Designing a minibinder against mouse interleukin-19

How does a small protein hold on to a helical surface where greasy side chains are interspersed with polar and charged ones? Covering the hydrocarbon also strips water from its neighbours, which then need new partners. That was the problem posed by this site on mouse interleukin-19. All the structures and binding outcomes here were computed, not measured.

The target sequence was: LRRCLISVDMRLIEKSFHEIKRAMQTKDTFKNVTILSLENLRSIKPGDVCCMTNNLLTFYRDRVFQDHQERSLEVLRRISSIANSFLCVQKSLERCQVHRQCNCSQEATNATRIIHDNYNQLEVSSAALKSLGELNILLAWIDRNHLETPAA

The starting minibinder was: MSEEELEEEAERLQDELLRAADRGDDEEAERAAERLLELRERARREGRSMGGSLGDADEPLVIVPPGFSPRVKRFLERHGVKVLDPFAARRRRR

Here is the predicted structure of the unmutated complex.
């Protein structure tokens, strides 16, 4: 098995997201648009998984978590938990898939650009709210590409 | 302590930290932060996970509400915790 197994327990991340999911998705008024774009993510080739994972986590760290307008202490704690787990995943990725670096093909670079372009089409707090609600898409993608276990 | 117990205690302490800071009780907030940091150091020495609170990340962060106490912010930063304030970040261009 050459796939890097990330040691972070994705169930803990999923628990935190589940607890804020309804709040985020109920407030999202742009349901006919997706920022992450499932088709965009499905097109990512295995050789680009490391790069794309890092780009997606960085997107959340640098934009989404910075731009949201959530004020509820409970929601903030859960977003903090997710953010810290994402930092752990990025660190594990650096160690595990490292041949020293995660290289992006042009296709992966373009896919990342598409996500930022989609984000930029909305008012910034709306985009952040929507991106938080789309965490189920990101988590499913990570699980499929990194945590899939061979048959025991 | 099991990892589930560690996660629950860490969540409790982070809730105490945020609520105390929101009330303006900086002393209680700092005590909660101290206890959380101590729990984190113990867990890391033992190789145990605390989940996503201030637990497993090398450079952990806390996302805070607007008006979060500057005193508590400095306390956390002195101990290696990044404090993310979405409202301040927009104003200050970080």
């Amino acid at each position: 098995l050459r796939r890097c197994l990330i040691s972070v327990d994705m169930r803990l991340i999923e628990k935190s997201f589940h607890e804020i999911k309804r709040a985020m998705q109920t407030k999202d008024t742009f349901k006919n648009v997706t920022i992450l774009s499932l088709e965009n993510l499905r097109s990512i080739k295995p050789g680009d998984v490391c790069c794309m994972t890092n780009n997606l986590l960085t997107f959340y760290r640098d934009r989404v978590f910075q731009d949201h307008q959530e004020r509820s202490l409970e929601v903030l704690r859960r977003i903090s938990s997710i953010a810290n787990s994402f930092l752990c995943v990025q660190k594990s990725l650096e160690r595990c898939q490292v041949h020293r670096q995660c290289n992006c093909s042009q296709e992966a670079t373009n896919a990342t650009r598409i996500i930022h372009d989609n984000y930029n089409q909305l008012e910034v707090s709306s985009a952040a709210l929507k991106s938080l609600g789309e965490l189920n898409i990101l988590l499913a993608w990570i699980d499929r590409n990194h945590l899939e276990t061979p048959a025991a | 302590m099991s990892e589930e117990e560690l996660e629950e205690e860490a969540e409790r302490l982070q809730d105490e930290l945020l609520r105390a800071a929101d009330r303006g009780d900086d002393e209680e907030a700092e005590r909660a932060a101290e206890r959380l940091l101590e729990l984190r150091e113990r867990a890391r020495r033992e190789g145990r996970s605390m989940g996503g609170s201030l637990g497993d990340a090398d450079e952990p962060l806390v996302i805070v509400p607007p008006g979060f106490s500057p005193r508590v912010k400095r306390f956390l930063e002195r101990h290696g915790v990044k404090v993310l304030d979405p409202f301040a970040a927009r104003r200050r261009r970080r």

In the starting model, the binder's first helix gathered E11, Q14, D15 and L18 around target R77. A loop and strand ran along target S80 to L87, making backbone hydrogen bonds, and binder L84, P86 and F87 met the target between F65 and R71. Each variant was compared with the best design up to that point, its parent.

Consider S53Y with P86Q, which worsened predicted binding. Binder S53 had only grazed the target, whereas tyrosine lay against target R77 and S81 and hydrogen-bonded to R78. Binder Q86 exchanged proline's packing on target H68 for hydrogen bonds to H68 and E70. These gains did not explain the setback, and neither swap was kept.

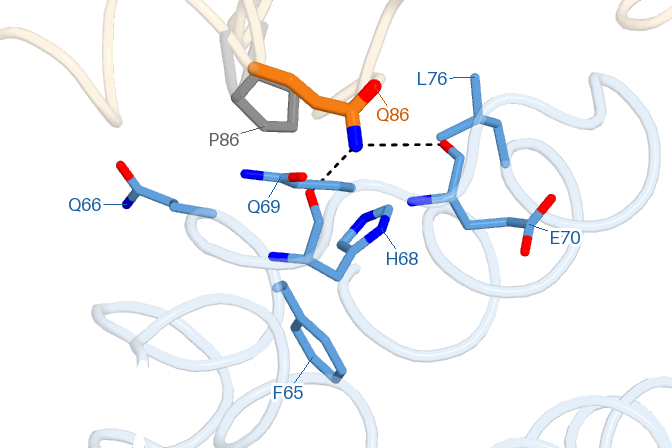
P86Q near target H68, Q69 and E70, with the old side chain gray, the new one orange and target residues blue. Dashes in these pictures mark polar contacts in a single prediction; the discussion ignores those that don't recur across predictions.

Grafting L61Q onto the parent loosened its modelled grip. This loop leucine had rested on target A83 and L87. Glutamine kept the backbone hydrogen bond to target N84 and the contact with L87, but lost A83. A polar amide was probably a poor cover for that hydrocarbon patch, and leucine stayed.

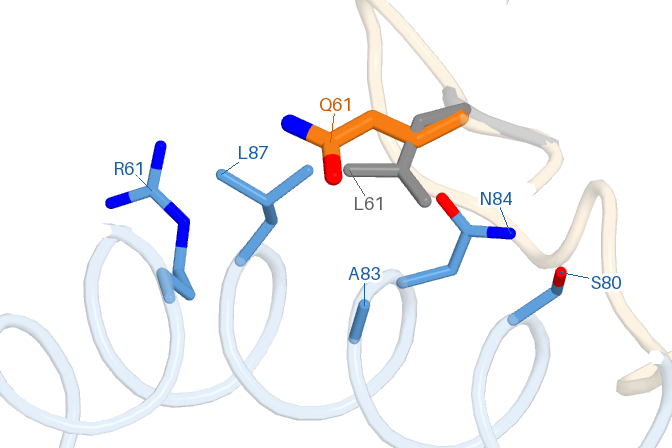
L61Q beside target A83, N84 and L87.

With the parent as the baseline, G51Y probably lowered predicted affinity. The loop glycine had hardly reached target L12, while tyrosine contacted target V8, D9, L12 and C88 and hydrogen-bonded to the backbone of S7 and D9. Losing glycine's flexibility may have cost more than this earned, and the swap was dropped.

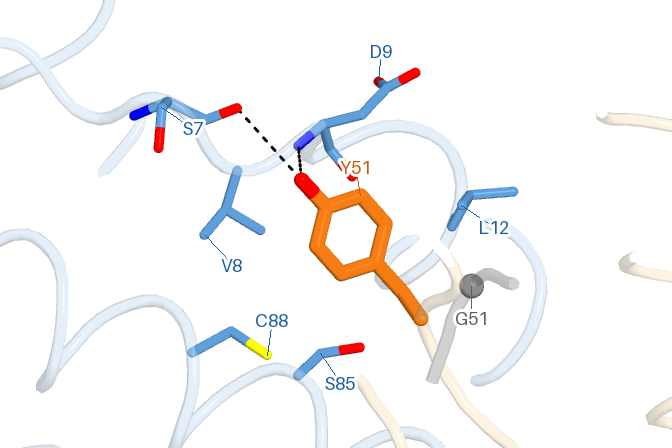
G51Y among target S7, V8, D9, L12 and C88.

Computationally, the binder carrying V62I, P66Y, L84I and P86S bound more favorably than the parent, and it became the new parent. Binder residue 62 still only brushed target S80, and binder Y66 found no lasting partner. Binder I84 kept target Q66 but lost F65, while binder S86 made less contact with target H68 than proline had. Elsewhere, binder I63 gained target F65. The contacts offered no clear explanation, and this variant alone could not apportion credit.

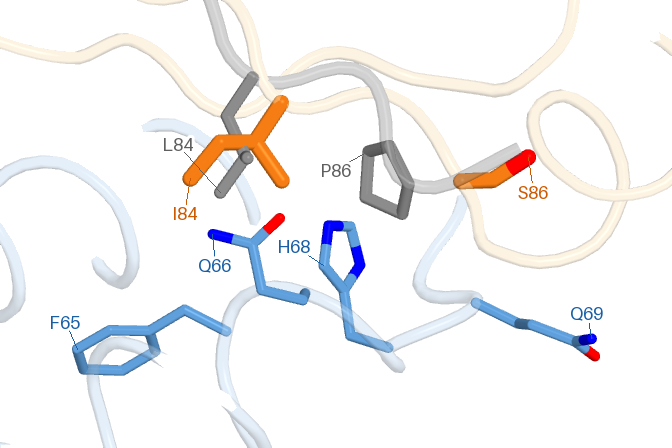
P86S and L84I beside target F65, Q66, H68 and Q69.

Predicted affinity after D58Q stood about level with the parent's. The loop aspartate had by now only a glancing contact with target K91, and glutamine made a hydrogen bond to it. Such a bond may gain little in competition with water. Aspartate was retained.

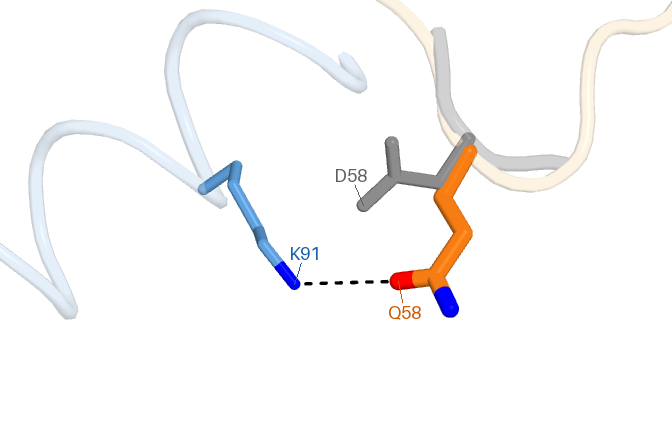
D58Q next to target K91.

Take I84L, which worsened computed binding. Both isomers sat against target Q66, but with leucine the binder lost E11's salt bridge to target R77 and G52's backbone bond to target N84. This reversal isolated one of the earlier swaps and supported keeping isoleucine, whose branching near the backbone may suit a strand better.

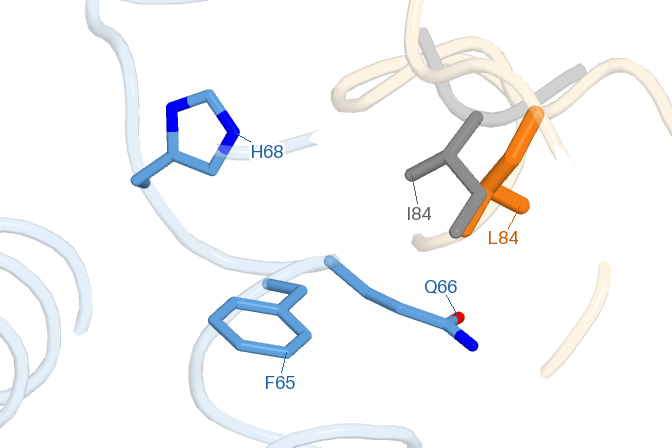
I84L near target F65, Q66 and H68.

Adding L61H and I84T to the parent greatly loosened its predicted grip. Binder L61 had covered target A83, N84 and L87, and binder I84 had leaned on target Q66. The variant could not be placed reliably, so its contacts were unknown. Both swaps made hydrophobic positions more polar, a plausible cause, though their effects could not be separated. Neither went forward.

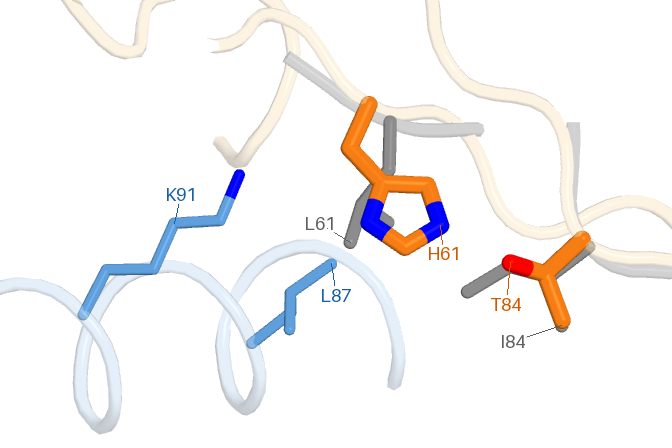
L61H and I84T with target L87 and K91, the old binder laid onto the new pose.

Relative to the parent, E7Q with R90L lowered expected affinity. Binder Q7 settled against target L12, which glutamate had merely skimmed. Binder R90, however, had formed a salt bridge with target D67 and a hydrogen bond to the backbone of Q66. Leucine could make neither and rested on target Q69. That loss may have outweighed the added packing, and the pair was set aside.

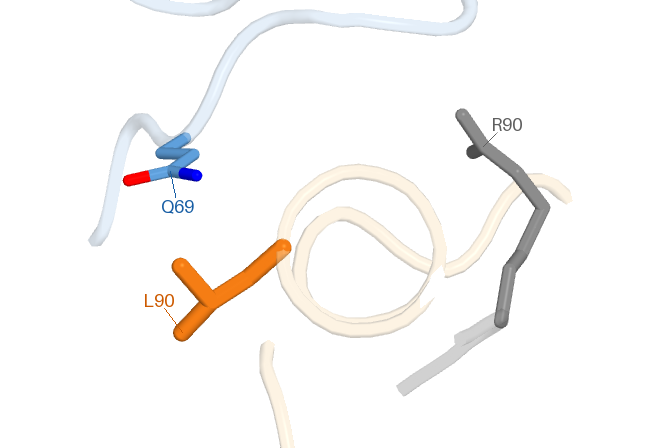
R90L beside target Q69, the old binder laid onto the new pose.

In the calculation, the binder carrying V64M bound less favorably than the parent. The strand valine had lightly touched target H68 and L76. Methionine reached target L73, which binder L18 no longer contacted. The longer, more flexible side chain may have disturbed the neighbouring fit, and valine remained.

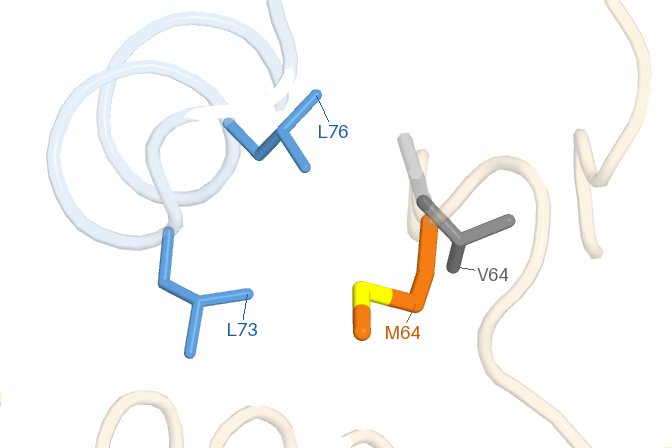
V64M near target L73 and L76.

Modelled affinity after I63Q was roughly that of the parent. Isoleucine had nestled among target F65, H68, I79 and S80. Glutamine preserved the backbone bond to target S80, packed against L76, I79 and S80, and hydrogen-bonded to H68 and the backbone of F65. The amide was perhaps tolerated because it found partners, but the parent stood.

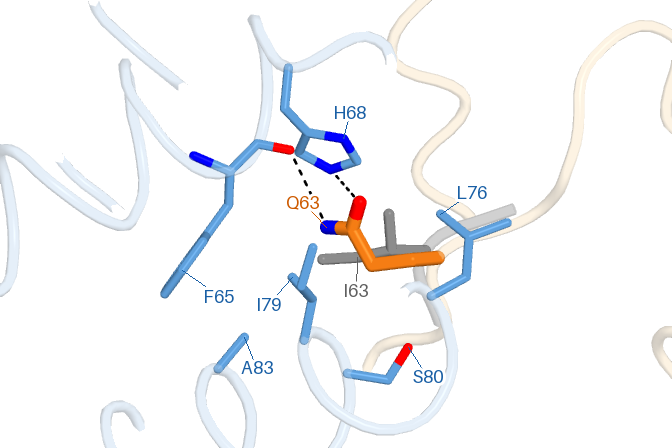
I63Q among target F65, H68, L76, I79 and S80.

Now consider Q14L, D15L, A57E and I84E, which together made predicted binding far worse. Binder Q14 and D15 had both touched target R77, with D15 forming a salt bridge. Binder A57 had met target L87, and binder I84 target Q66. No dependable pose emerged for the variant. Removing a charge partner or putting acids at packing positions could each have hurt, and all were discarded.

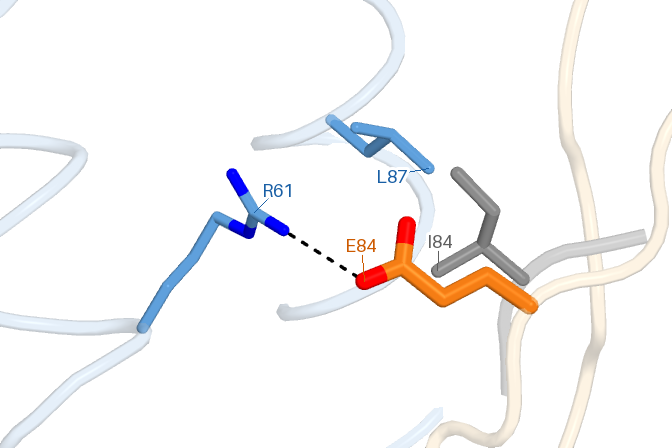
I84E with target R61 and L87, the old binder laid onto the new pose.

Grafting G52N and R90H onto the parent weakened its computed hold. Binder G52's backbone bond to target N84 gave way to a faint contact with target L12. Histidine lost arginine's links to target Q66 and D67 and scarcely reached Q69. Both variants that replaced binder R90 thus fared worse, consistent with a role for its long, charged side chain, although each carried another swap. The parent was unchanged.

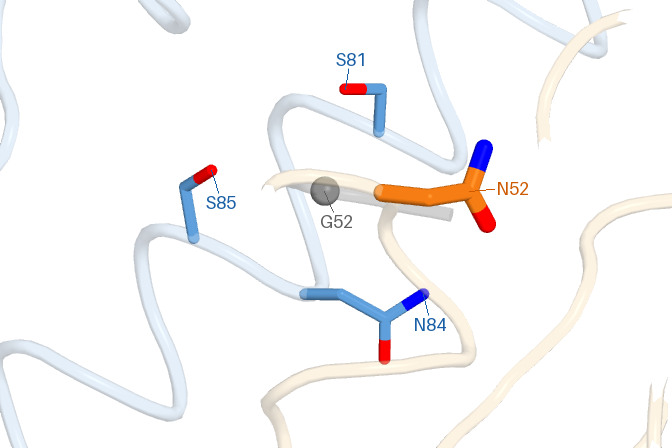
G52N near target S81, N84 and S85.

Against the parent as baseline, P65V raised predicted affinity, and it was carried forward. Proline had lain on target L73 and L76, whereas valine only grazed L76, but the pose shifted. Binder L61 gave up target A83 and the backbone bond to N84, and binder I62 took over both. Binder G52 added a backbone bond to target S85, binder D56 reached target C88, and binder Y66 now engaged target Q69, R71 and L76. Removing proline's constraint may have let the strand find a better alignment.

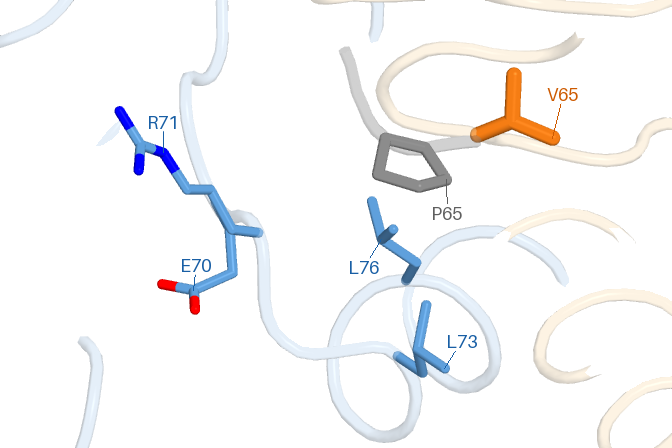
P65V beside target E70, R71, L73 and L76.

Computationally, the binder carrying A57P bound comparably to this new parent. Neither alanine nor proline held a persistent target contact, which may be why the swap mattered little. It was not adopted.

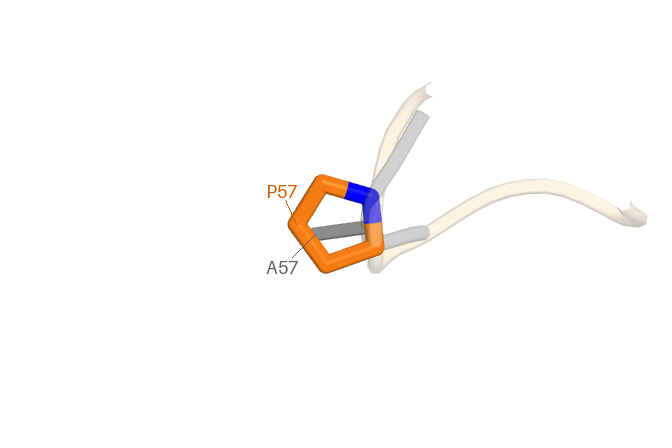
A57P, with no target residue close enough to be drawn.

Expected affinity after K73A and R91L stood about level with the parent's. Neither binder position engaged the target steadily before or after, so these positive charges seemed to contribute little to the interface. The parent stayed.

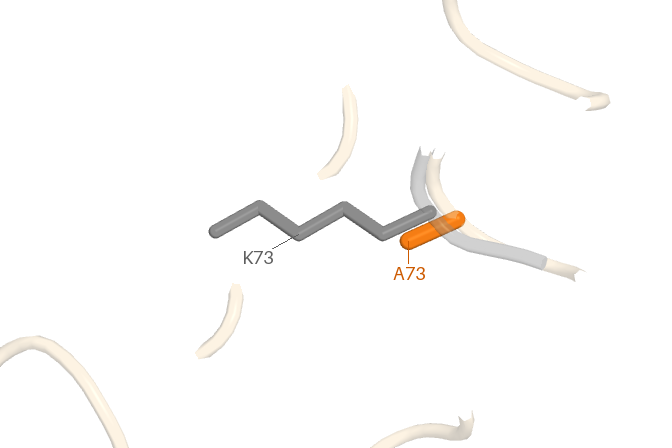
K73A, with no target residue near enough to be drawn.

Consider G52P, S53L, I62V and Y66G, which sharply worsened modelled binding. Binder P52 kept the backbone bond to target N84 but lost the one to S85. Binder L53 packed against target R77 and S81, where serine had only brushed S81, and binder V62 retained isoleucine's contacts. Binder G66 surrendered tyrosine's hydrogen bond to target Q69 and nearly all its packing. The missing ring and stiffened loop were plausible causes, though neither was tested alone, and the variant was dropped.

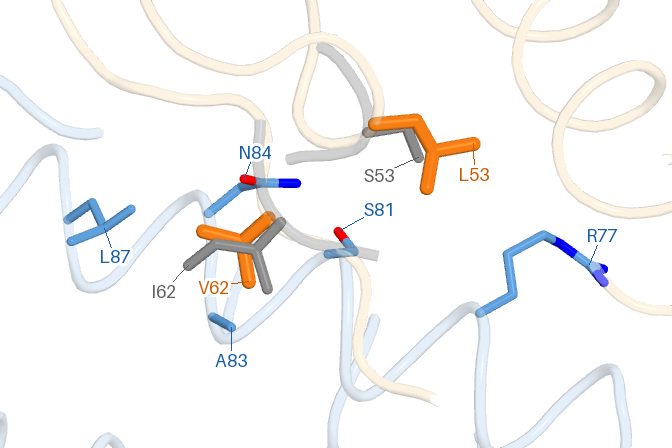
I62V and S53L along target R77, S81, A83, N84 and L87.

Grafting Q14V and R91L onto the parent slightly improved its predicted grip, and both were kept. Valine lay against target R77, as glutamine had, while binder residue 91 still had no stable partner. Farther away, binder D56 and D58 gained salt bridges to target R95. Those bridges had also appeared with A57P without benefit, so the source of this small gain remained uncertain.

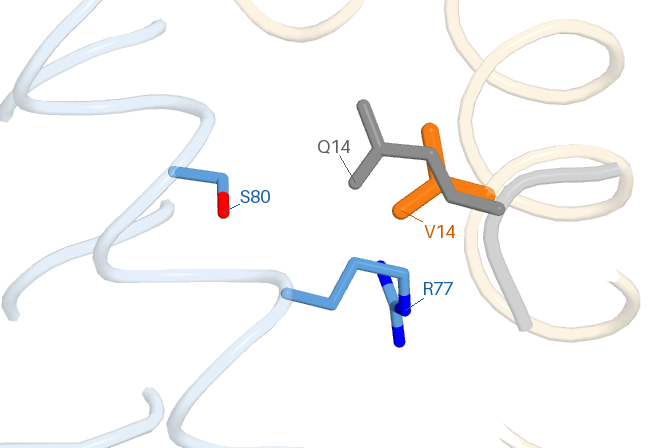
Q14V beside target R77 and S80.

That variant was the best overall. It carried Q14V, V62I, P65V, P66Y, L84I, P86S and R91L, had a confidently modelled interface, and was predicted to bind far better than the start.

Its sequence was: MSEEELEEEAERLVDELLRAADRGDDEEAERAAERLLELRERARREGRSMGGSLGDADEPLIIVVYGFSPRVKRFLERHGVKVIDSFAARLRRR

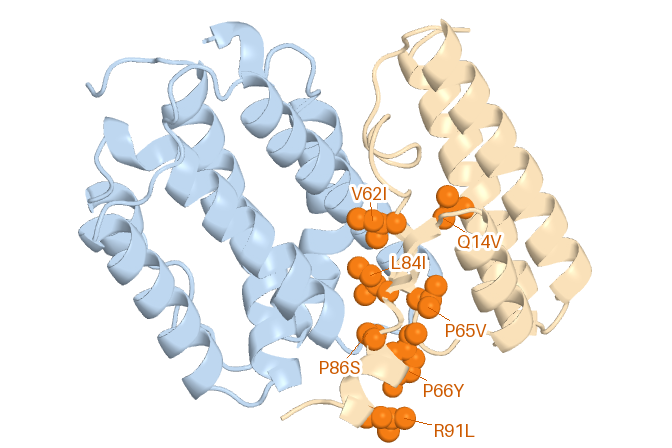
The final complex, target pale blue and binder pale orange, with side chains that differ from the start as orange spheres.

What, then, did this target want? The predictions favored a binder strand with branched hydrophobic side chains and a backbone available for hydrogen bonding: I62 against target A83 and N84, and V64 against target H68, I79 and S80, followed by valine in preference to proline at 65. In the best model, binder Y66 offered a ring and hydrogen bonds to target Q69 and R71, and binder G52 bonded through its backbone to target N84 and S85. At binder position 84, isoleucine was preferred to leucine against target Q66.

Around that core, the favored design matched charges. Binder E11 paired with target R77 and R78, with binder V14 and L18 packing alongside. The binder's acidic D56, D58 and E59 faced target K91 and R95, and binder R93 met target D67. The predictions argued against methionine at binder position 64, glutamine at 61 in the earlier pose, and probably tyrosine at 51. They also disfavored combinations that made binder position 84 polar or removed its G52, Y66 or R90. Extra contacts alone were a poor guide, since a swap could gain them and fare worse, or lose them while the predicted fit of the whole binder improved.